# Redesigning a minibinder against ketosteroid isomerase

The target is ketosteroid isomerase from Neoroseomonas: MTNLPIPDADAATKAEIIDWLERFFACVREVDFKSAYPFWHDDIVIFGTFQELVRSRQAWTDTQWSNVWPRTKDFTLDAANTEVLASGDGSMAVAILPWTSTGFHPDGSEFPRPGRATIVLQKQPDGRWLGVHSHMSLGRGVPQDSHGNRPIKAR

The starting binder is: MKTREEVEKVVKQIFSDGLEKARNNGYSQFYSTKDDAAENVLQSAYYYIEFNGFDYDEFEYLFDDFEEEYYKIAQ

Folding the sequences together gives this model.
């Protein structure tokens, strides 16, 4: 008996998902909640980098985004090490990726703040990809707390 | 290259900020429990010490002091 192969996304789908990730990560780097918000389903259920299960996009924004994005910088996708899986009909994708960022100690000195993510996406009738689940974690031993104070981007 | 005294100053600041947050109920819905919030403060201090090339043992008394005070506040 032979296992089915890993359902890797085809090159076109992988390129779409990498583009989605790069655009979302740019919103994180800009601390641009308004632009980031429509990337995600309003009823999303997620694990942030520290919290237990968070329900709703609004709760995720109020807790994780507001407490992390302004306090860090340079949230960056490791695209070369990103894996993308897709369902047989191409309607769902799973992105599995390492990322990096920069944290700040209270004295303003910087430290590497790497992590990893699994993101589940659903293709909408209009062809957009929408995030429907996110699970992120920091690298082992990397502190959750960071002391940056970057402004949230105005409308 | 930071001195031990410079590192100690920052460690004291990390713990002072953690205690202030506890007094203002700052560990609420962002951290699931008071234990998780304390662990994050301790981890931040520990990481800073190691990142600057020092040994936790040199600063252990500050961690003990923080824990004692934190759990008086975060009842």
């Amino acid at each position: 008996m032979t296992n089915l192969p890993i359902p890797d996304a085809d090159a076109a789908t992988k390129a779409e998902i990498i583009d989605w990730l790069e655009r979302f990560f740019a919103c994180v780097r800009e601390v641009d909640f308004k632009s980031a918000y429509p990337f995600w389903h309003d009823d999303i259920v997620i694990f942030g980098t520290f919290q237990e299960l968070v329900r709703s996009r609004q709760a995720w924004t109020d807790t994780q985004w507001s407490n992390v994005w302004p306090r860090t910088k340079d949230f960056t996708l490791d695209a070369a090490n990103t894996e993308v899986l897709a369902s047989g009909d191409g309607s769902m994708a799973v992105a599995i990726l390492p990322w990096t960022s920069t944290g700040f100690h209270p004295d303003g000195s910087e430290f590497p703040r790497p992590g990893r993510a699994t993101i589940v996406l659903q293709k909408q009738p209009d062809g957009r990809w929408l995030g429907v689940h996110s699970h992120m974690s920091l690298g082992r031993g990397v502190p959750q707390d960071s002391h940056g104070n970057r402004p949230i981007k105005a409308r | 290259m930071k001195t031990r005294e410079e590192v100690e100053k920052v460690v004291k600041q990390i713990f002072s900020d953690g205690l202030e947050k506890a007094r203002n109920n700052g560990y609420s819905q962002f951290y699931s429990t008071k234990d998780d919030a304390a662990e994050n403060v301790l981890q931040s201090a520990y990481y800073y010490i190691e990142f600057n090339g020092f040994d936790y043992d040199e600063f252990e008394y500050l961690f003990d002091d923080f824990e004692e005070e934190y759990y008086k506040i975060a009842q």

All structures and outcomes here are computed predictions, and none comes from a laboratory measurement.

## Histidine in place of Phe30

The first variant puts histidine in place of Phe30, a binder loop residue that rests against the target's Gln51, Thr63, Asn67 and Gln144. Relative to the starting design, this change is predicted to disfavor complex formation.

The variant has no reliable modelled pose, so there are no new contacts to explain the loss. The starting sequence remains the working design.

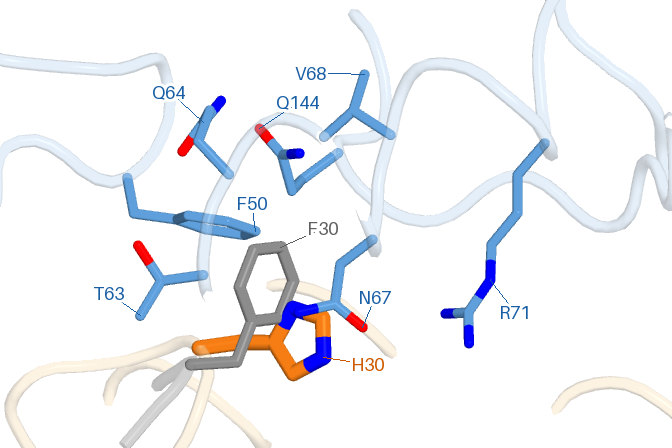
Histidine in place of Phe30 near the target's Thr63, Asn67 and Gln144, with the old side chain gray, the new one orange and target residues blue. The close-ups each come from a single predicted structure, whose polar contacts are dashed; the discussion ignores those that don't recur across predictions.

## Tyrosine in place of Lys2 and Phe51

The binder's Lys2, in a loop, forms a salt bridge with the target's Asp107, while its Phe51, in helix 2, lies against the target's Phe111. With tyrosine in place of both, the predicted hold on the target is far looser.

No dependable pose emerges, and both changes are dropped. Tyrosine cannot supply lysine's positive charge, which may matter, but either change could be responsible.

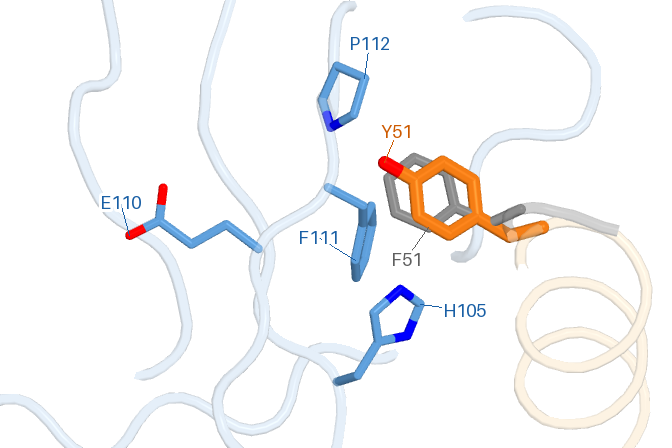
Tyrosine in place of Phe51, with the target's His105, Glu110, Phe111 and Pro112.

## Leucine in place of Asp17

Asp17, in the binder's helix 1, makes no lasting contact with the target. The variant with leucine in its place is predicted to bind more tightly than the working design.

Leu17 settles against the target's Pro106. The binder's Gln13 also reaches that proline, while its Val10 loses touch with it. A proline ring offers a nonpolar surface, which probably suits leucine better than a charged carboxylate. Leu17 joins the working design.

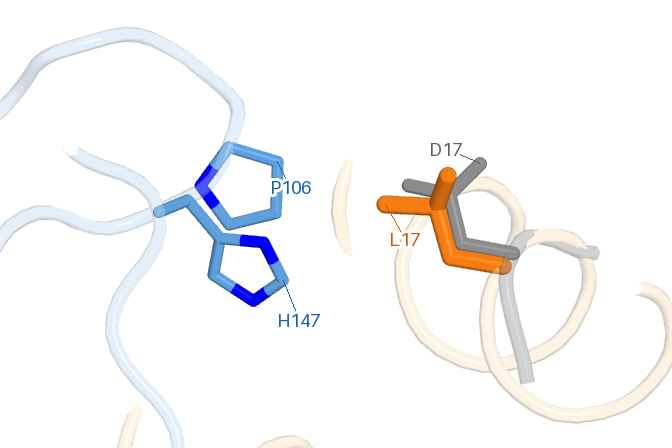
Leucine in place of Asp17, with the target's Pro106 and His147.

## Tyrosine in place of Val10

Next comes tyrosine in place of the binder's Val10, which sits in helix 1 against the target's Asp107. The upshot is much poorer predicted binding.

The complex cannot be modelled with confidence. One plausible reading is that a spot fitted to a small, branched side chain has no room for an aromatic ring. Val10 stays.

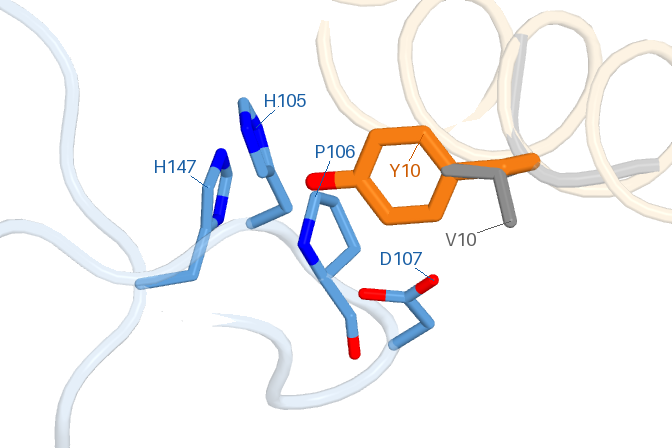
Tyrosine in place of Val10, overlaid on the earlier pose beside the target's His105, Pro106 and Asp107.

## Arginine in place of Tyr47, methionine in place of Phe51

Both positions lie in the binder's helix 2. Tyr47 nestles against the target's His105, Phe111 and Pro143, whereas Phe51 now only grazes the target's His105, Glu110 and Pro112. Together, arginine at 47 and methionine at 51 are predicted to strongly disfavor complex formation.

The pose is uncertain, and neither change is kept. Trading a well-seated ring for a flexible, charged chain could be costly, though the effects of the two changes cannot be separated.

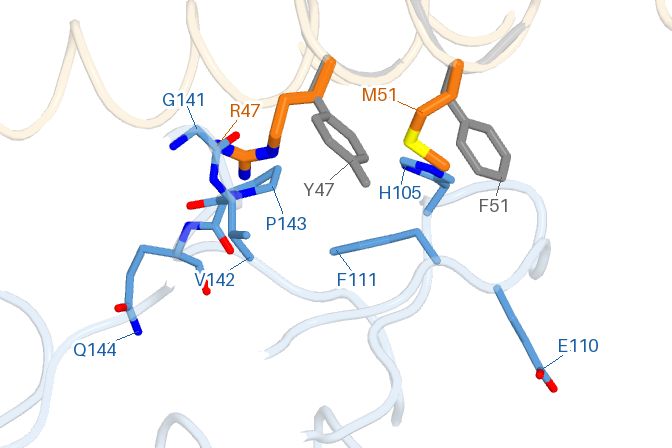
Arginine in place of Tyr47 and methionine in place of Phe51, overlaid on the earlier pose near the target's His105, Phe111 and Pro143.

## Threonine in place of Phe30

In the working design, the binder's Phe30 leans on the target's Thr63 and Asn67. With threonine in its place, the modelled hold is about as tight as before.

Thr30 touches the target's Phe50 instead. A large ring thus seems dispensable here, which leaves the earlier histidine result unexplained. The working design keeps Phe30.

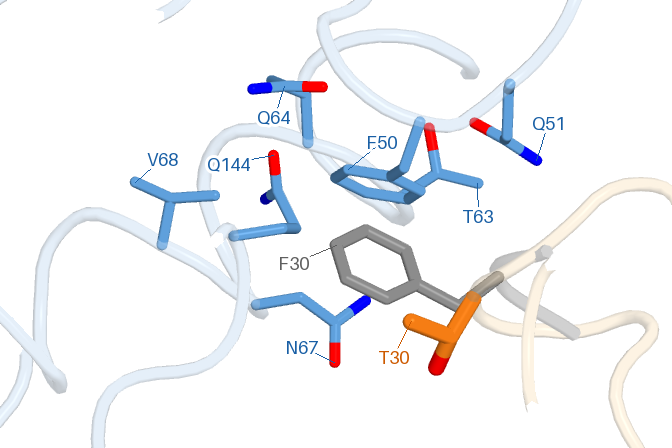
Threonine in place of Phe30, with the target's Phe50, Thr63 and Asn67.

## Valine in place of Tyr47

This variant has valine in place of the binder's Tyr47, whose ring meets the target's His105, Phe111 and Pro143. It is expected to bind less tightly than the working design.

Val47 retains only the contact with Pro143. Although nonpolar, valine is probably too short to reach the target's two aromatic side chains as well. Tyr47 stays.

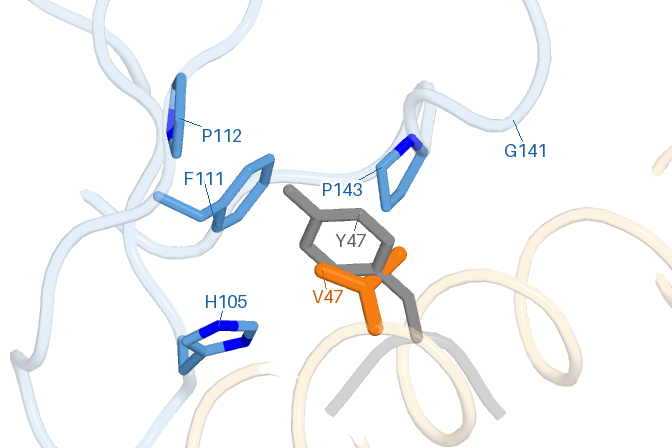
Valine in place of Tyr47, with the target's His105, Phe111 and Pro143.

## Phenylalanine in place of Tyr31

The binder's loop residue Tyr31 lies against the target's Phe50 and Gln144 and hydrogen-bonds to its Asp145. Phenylalanine in its place leaves predicted binding essentially unaffected.

Phe31 preserves the packing but loses the hydrogen bond. Meanwhile, the binder's Asn40 gains hydrogen bonds to Asp145, including its backbone, which may compensate. The change is not carried forward.

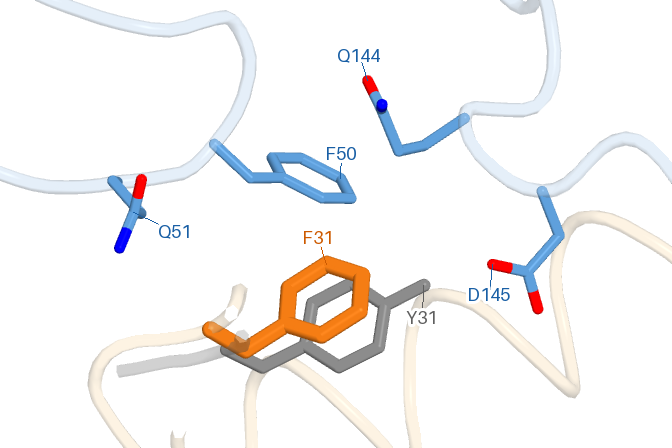
Phenylalanine in place of Tyr31, with the target's Phe50, Gln144 and Asp145.

## Glutamate in place of Phe51

The binder's Phe51 only skims the target's His105, Glu110 and Pro112. Relative to the working design, glutamate in its place is predicted to strongly favor complex formation.

Glu51 forms a hydrogen bond with the target's His105. A carboxylate is a good acceptor for a histidine NH, and this directed bond is probably worth more than a loosely placed ring. The working design now carries Leu17 and Glu51.

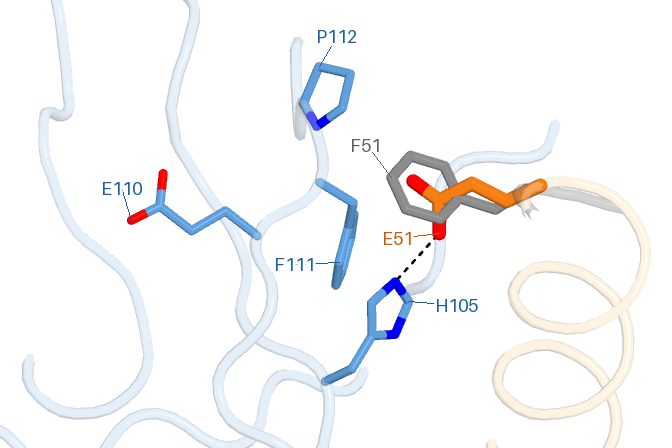
Glutamate in place of Phe51, with the target's His105, Glu110, Phe111 and Pro112.

## Aspartate in place of Tyr31 and Ser44

The binder's Tyr31 contacts the target's Phe50, Gln144 and Asp145, and its Ser44, in helix 2, brushes the target's Pro143 and Asp145. With aspartate in place of both, the predicted hold is neither clearly tighter nor looser.

The pose shifts. Asp31 makes a backbone-to-backbone hydrogen bond with the target's Phe50, while Asp44 meets Pro143 and hydrogen-bonds to the target's His147. The binder's Tyr27 gains contacts as its Phe30 loses some. Both new carboxylates sit near the negatively charged Asp145, so repulsion may offset the gains. Neither is kept.

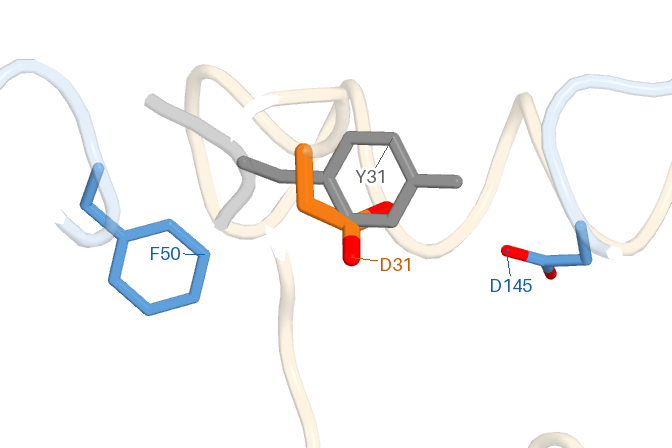
Aspartate in place of Tyr31 near the target's Phe50 and Asp145, with the earlier binder overlaid on the new pose.

## Aspartate in place of Phe30

The binder's Phe30 now spreads across the target's Phe50, Gln51, Thr63, Gln64, Asn67 and Gln144. The variant with aspartate in its place is predicted to bind about as tightly as the working design.

Asp30 exchanges that packing for a salt bridge with the target's Arg71, and the binder's Asn40 loses contact with Phe50. The charge pair may roughly repay what is lost. Phe30 remains.

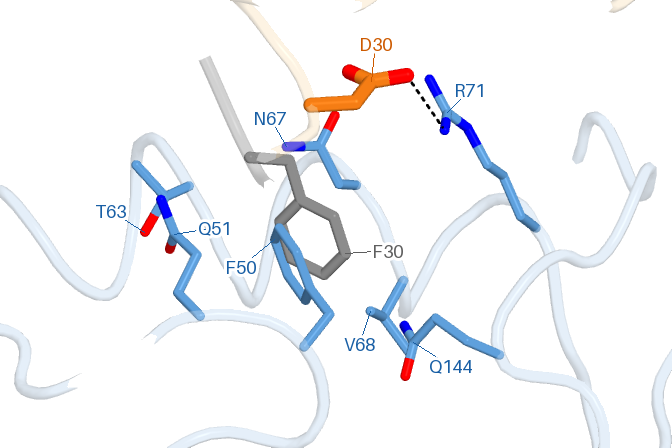
Aspartate in place of Phe30, with the target's Phe50, Thr63, Asn67 and Arg71.

## Methionine in place of Gln43

Gln43, in the binder's helix 2, makes only glancing contact with the target loop from Gly141 to Gln144. With methionine in its place, predicted binding is much the same.

Met43 rests on the target's Pro143, but this nonpolar contact apparently adds little. The working design is unchanged.

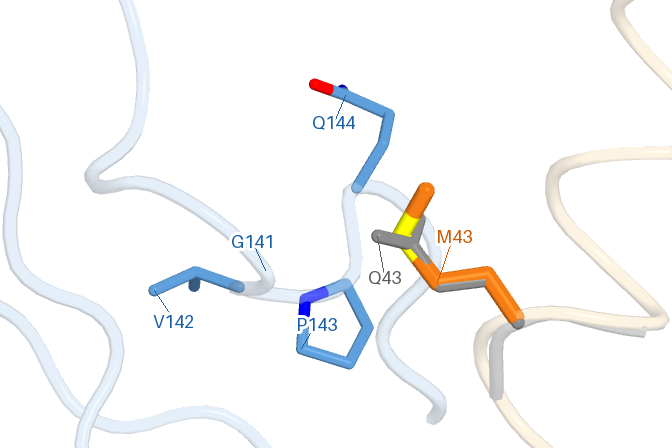
Methionine in place of Gln43, beside the target's Gly141, Val142, Pro143 and Gln144.

## Phenylalanine in place of Tyr47

Phenylalanine in place of the binder's Tyr47 removes the hydroxyl from the ring that touches the target's His105, Phe111 and Pro143. The prediction is that complex formation is largely unaffected.

Phe47 keeps the same partners. Taken with the valine result, this suggests that the ring does the work and the hydroxyl is optional. Tyr47 is retained.

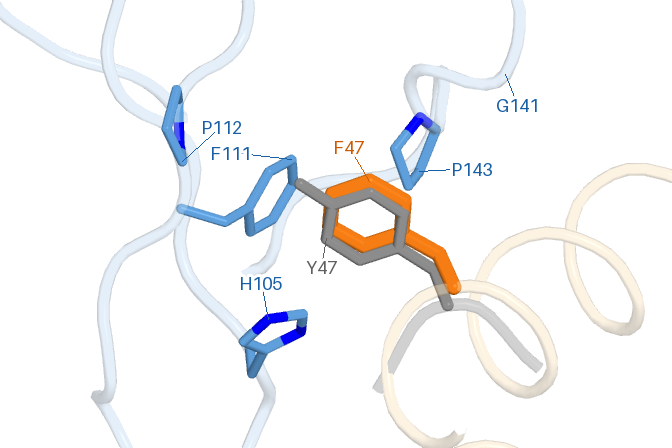
Phenylalanine in place of Tyr47, with the target's His105, Phe111 and Pro143.

## Isoleucine in place of Ser32, histidine in place of Gln43

The binder's loop residue Ser32 hardly reaches the target's Phe50, Gln51 and Glu52, and its Gln43 only brushes target residues Gly141 to Gln144. With isoleucine at 32 and histidine at 43, the predicted hold is tighter.

Ile32 lies against Phe50. His43 fits along Gly141, Val142 and Pro143 and hydrogen-bonds to the Gly141 backbone. The binder's Tyr31 gains contact with the target's Val54 and Ala59 and a backbone-to-backbone hydrogen bond with Glu52, while its Phe30 sheds some contacts.

Isoleucine suits an aromatic face, and histidine offers both a flat surface and a hydrogen-bond donor. Either or both could account for the gain, and both enter the working design.

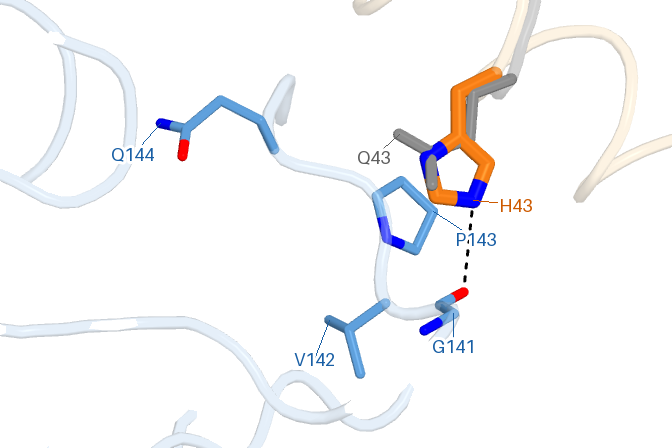
Histidine in place of Gln43, beside the target's Gly141, Val142, Pro143 and Gln144.

## Histidine in place of Val10, methionine in place of Tyr47

The binder's Val10 abuts the target's Asp107, and its Tyr47 sits against the target's His105, Phe111 and Pro143. The variant with histidine at 10 and methionine at 47 is predicted to bind far less tightly than the working design.

No trustworthy pose is found. Adding a ring at 10 and removing one at 47 both echo earlier losses, so either may contribute. Both changes are discarded.

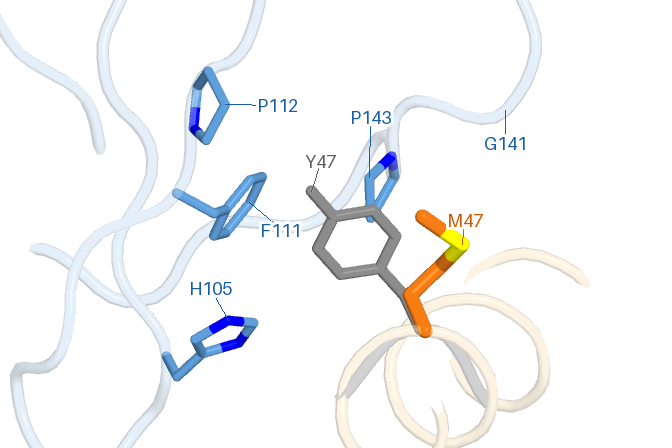
Methionine in place of Tyr47, overlaid on the earlier pose near the target's His105, Phe111 and Pro143.

## Tyrosine in place of Val41

Val41, in the binder's helix 2, lies just within reach of the target's Asp145. Tyrosine in its place gives poorer predicted binding.

Tyr41 presses against Asp145, and the binder's Phe30 gains contacts. However, the binder's Tyr31 loses its backbone bond with the target's Glu52 and its packing with Val54 and Ala59. The added bulk may unseat this binder loop. Val41 stays.

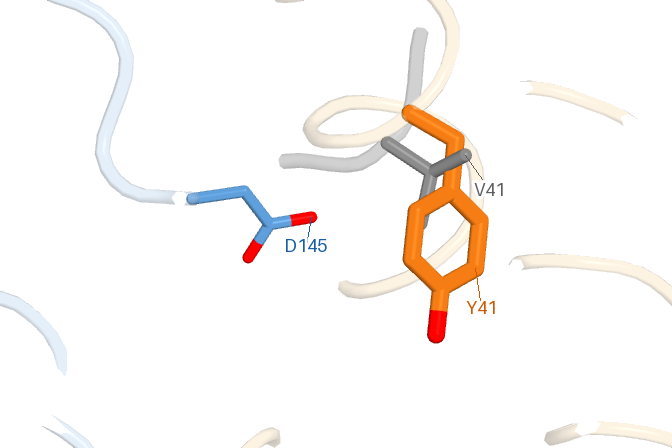
Tyrosine in place of Val41, with the target's Asp145.

## The resulting design

The best design overall is: MKTREEVEKVVKQIFSLGLEKARNNGYSQFYITKDDAAENVLHSAYYYIEENGFDYDEFEYLFDDFEEEYYKIAQ

It differs from the start at Leu17, Ile32, His43 and Glu51. Its interface is modelled with confidence, and it is predicted to bind far better than the starting design.

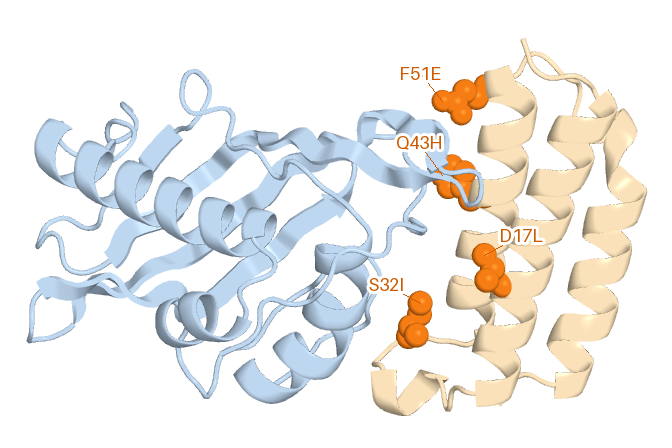
The final complex, with the target pale blue, the binder pale orange and the side chains that differ from the start as orange spheres.

## What this target wants from a binder

The predictions favor a binder that surrounds the target's His105, Pro106 and Asp107. His105 is best served by glutamate at binder position 51, and Pro106 by a nonpolar side chain at 17, alongside the binder's Gln13 and Ile14. Asp107 is held by the binder's Lys2, Val10 and Tyr48. Position 47 calls for an aromatic ring, tyrosine or phenylalanine, spanning the target's His105, Phe111 and Pro143.

Isoleucine at binder position 32 and histidine at 43 are favored as a pair, meeting the target's Phe50 and its Gly141 to Pro143 loop, respectively. Binder positions 30 and 31 were more forgiving in the designs where they were varied, although histidine at 30 fared worse.

The predictions argue against bulky rings at binder positions 10 and 41 and against giving up the ring at 47. Overall, they favor preserving well-seated side chains and giving suitable partners to the target from positions that previously made little or no contact.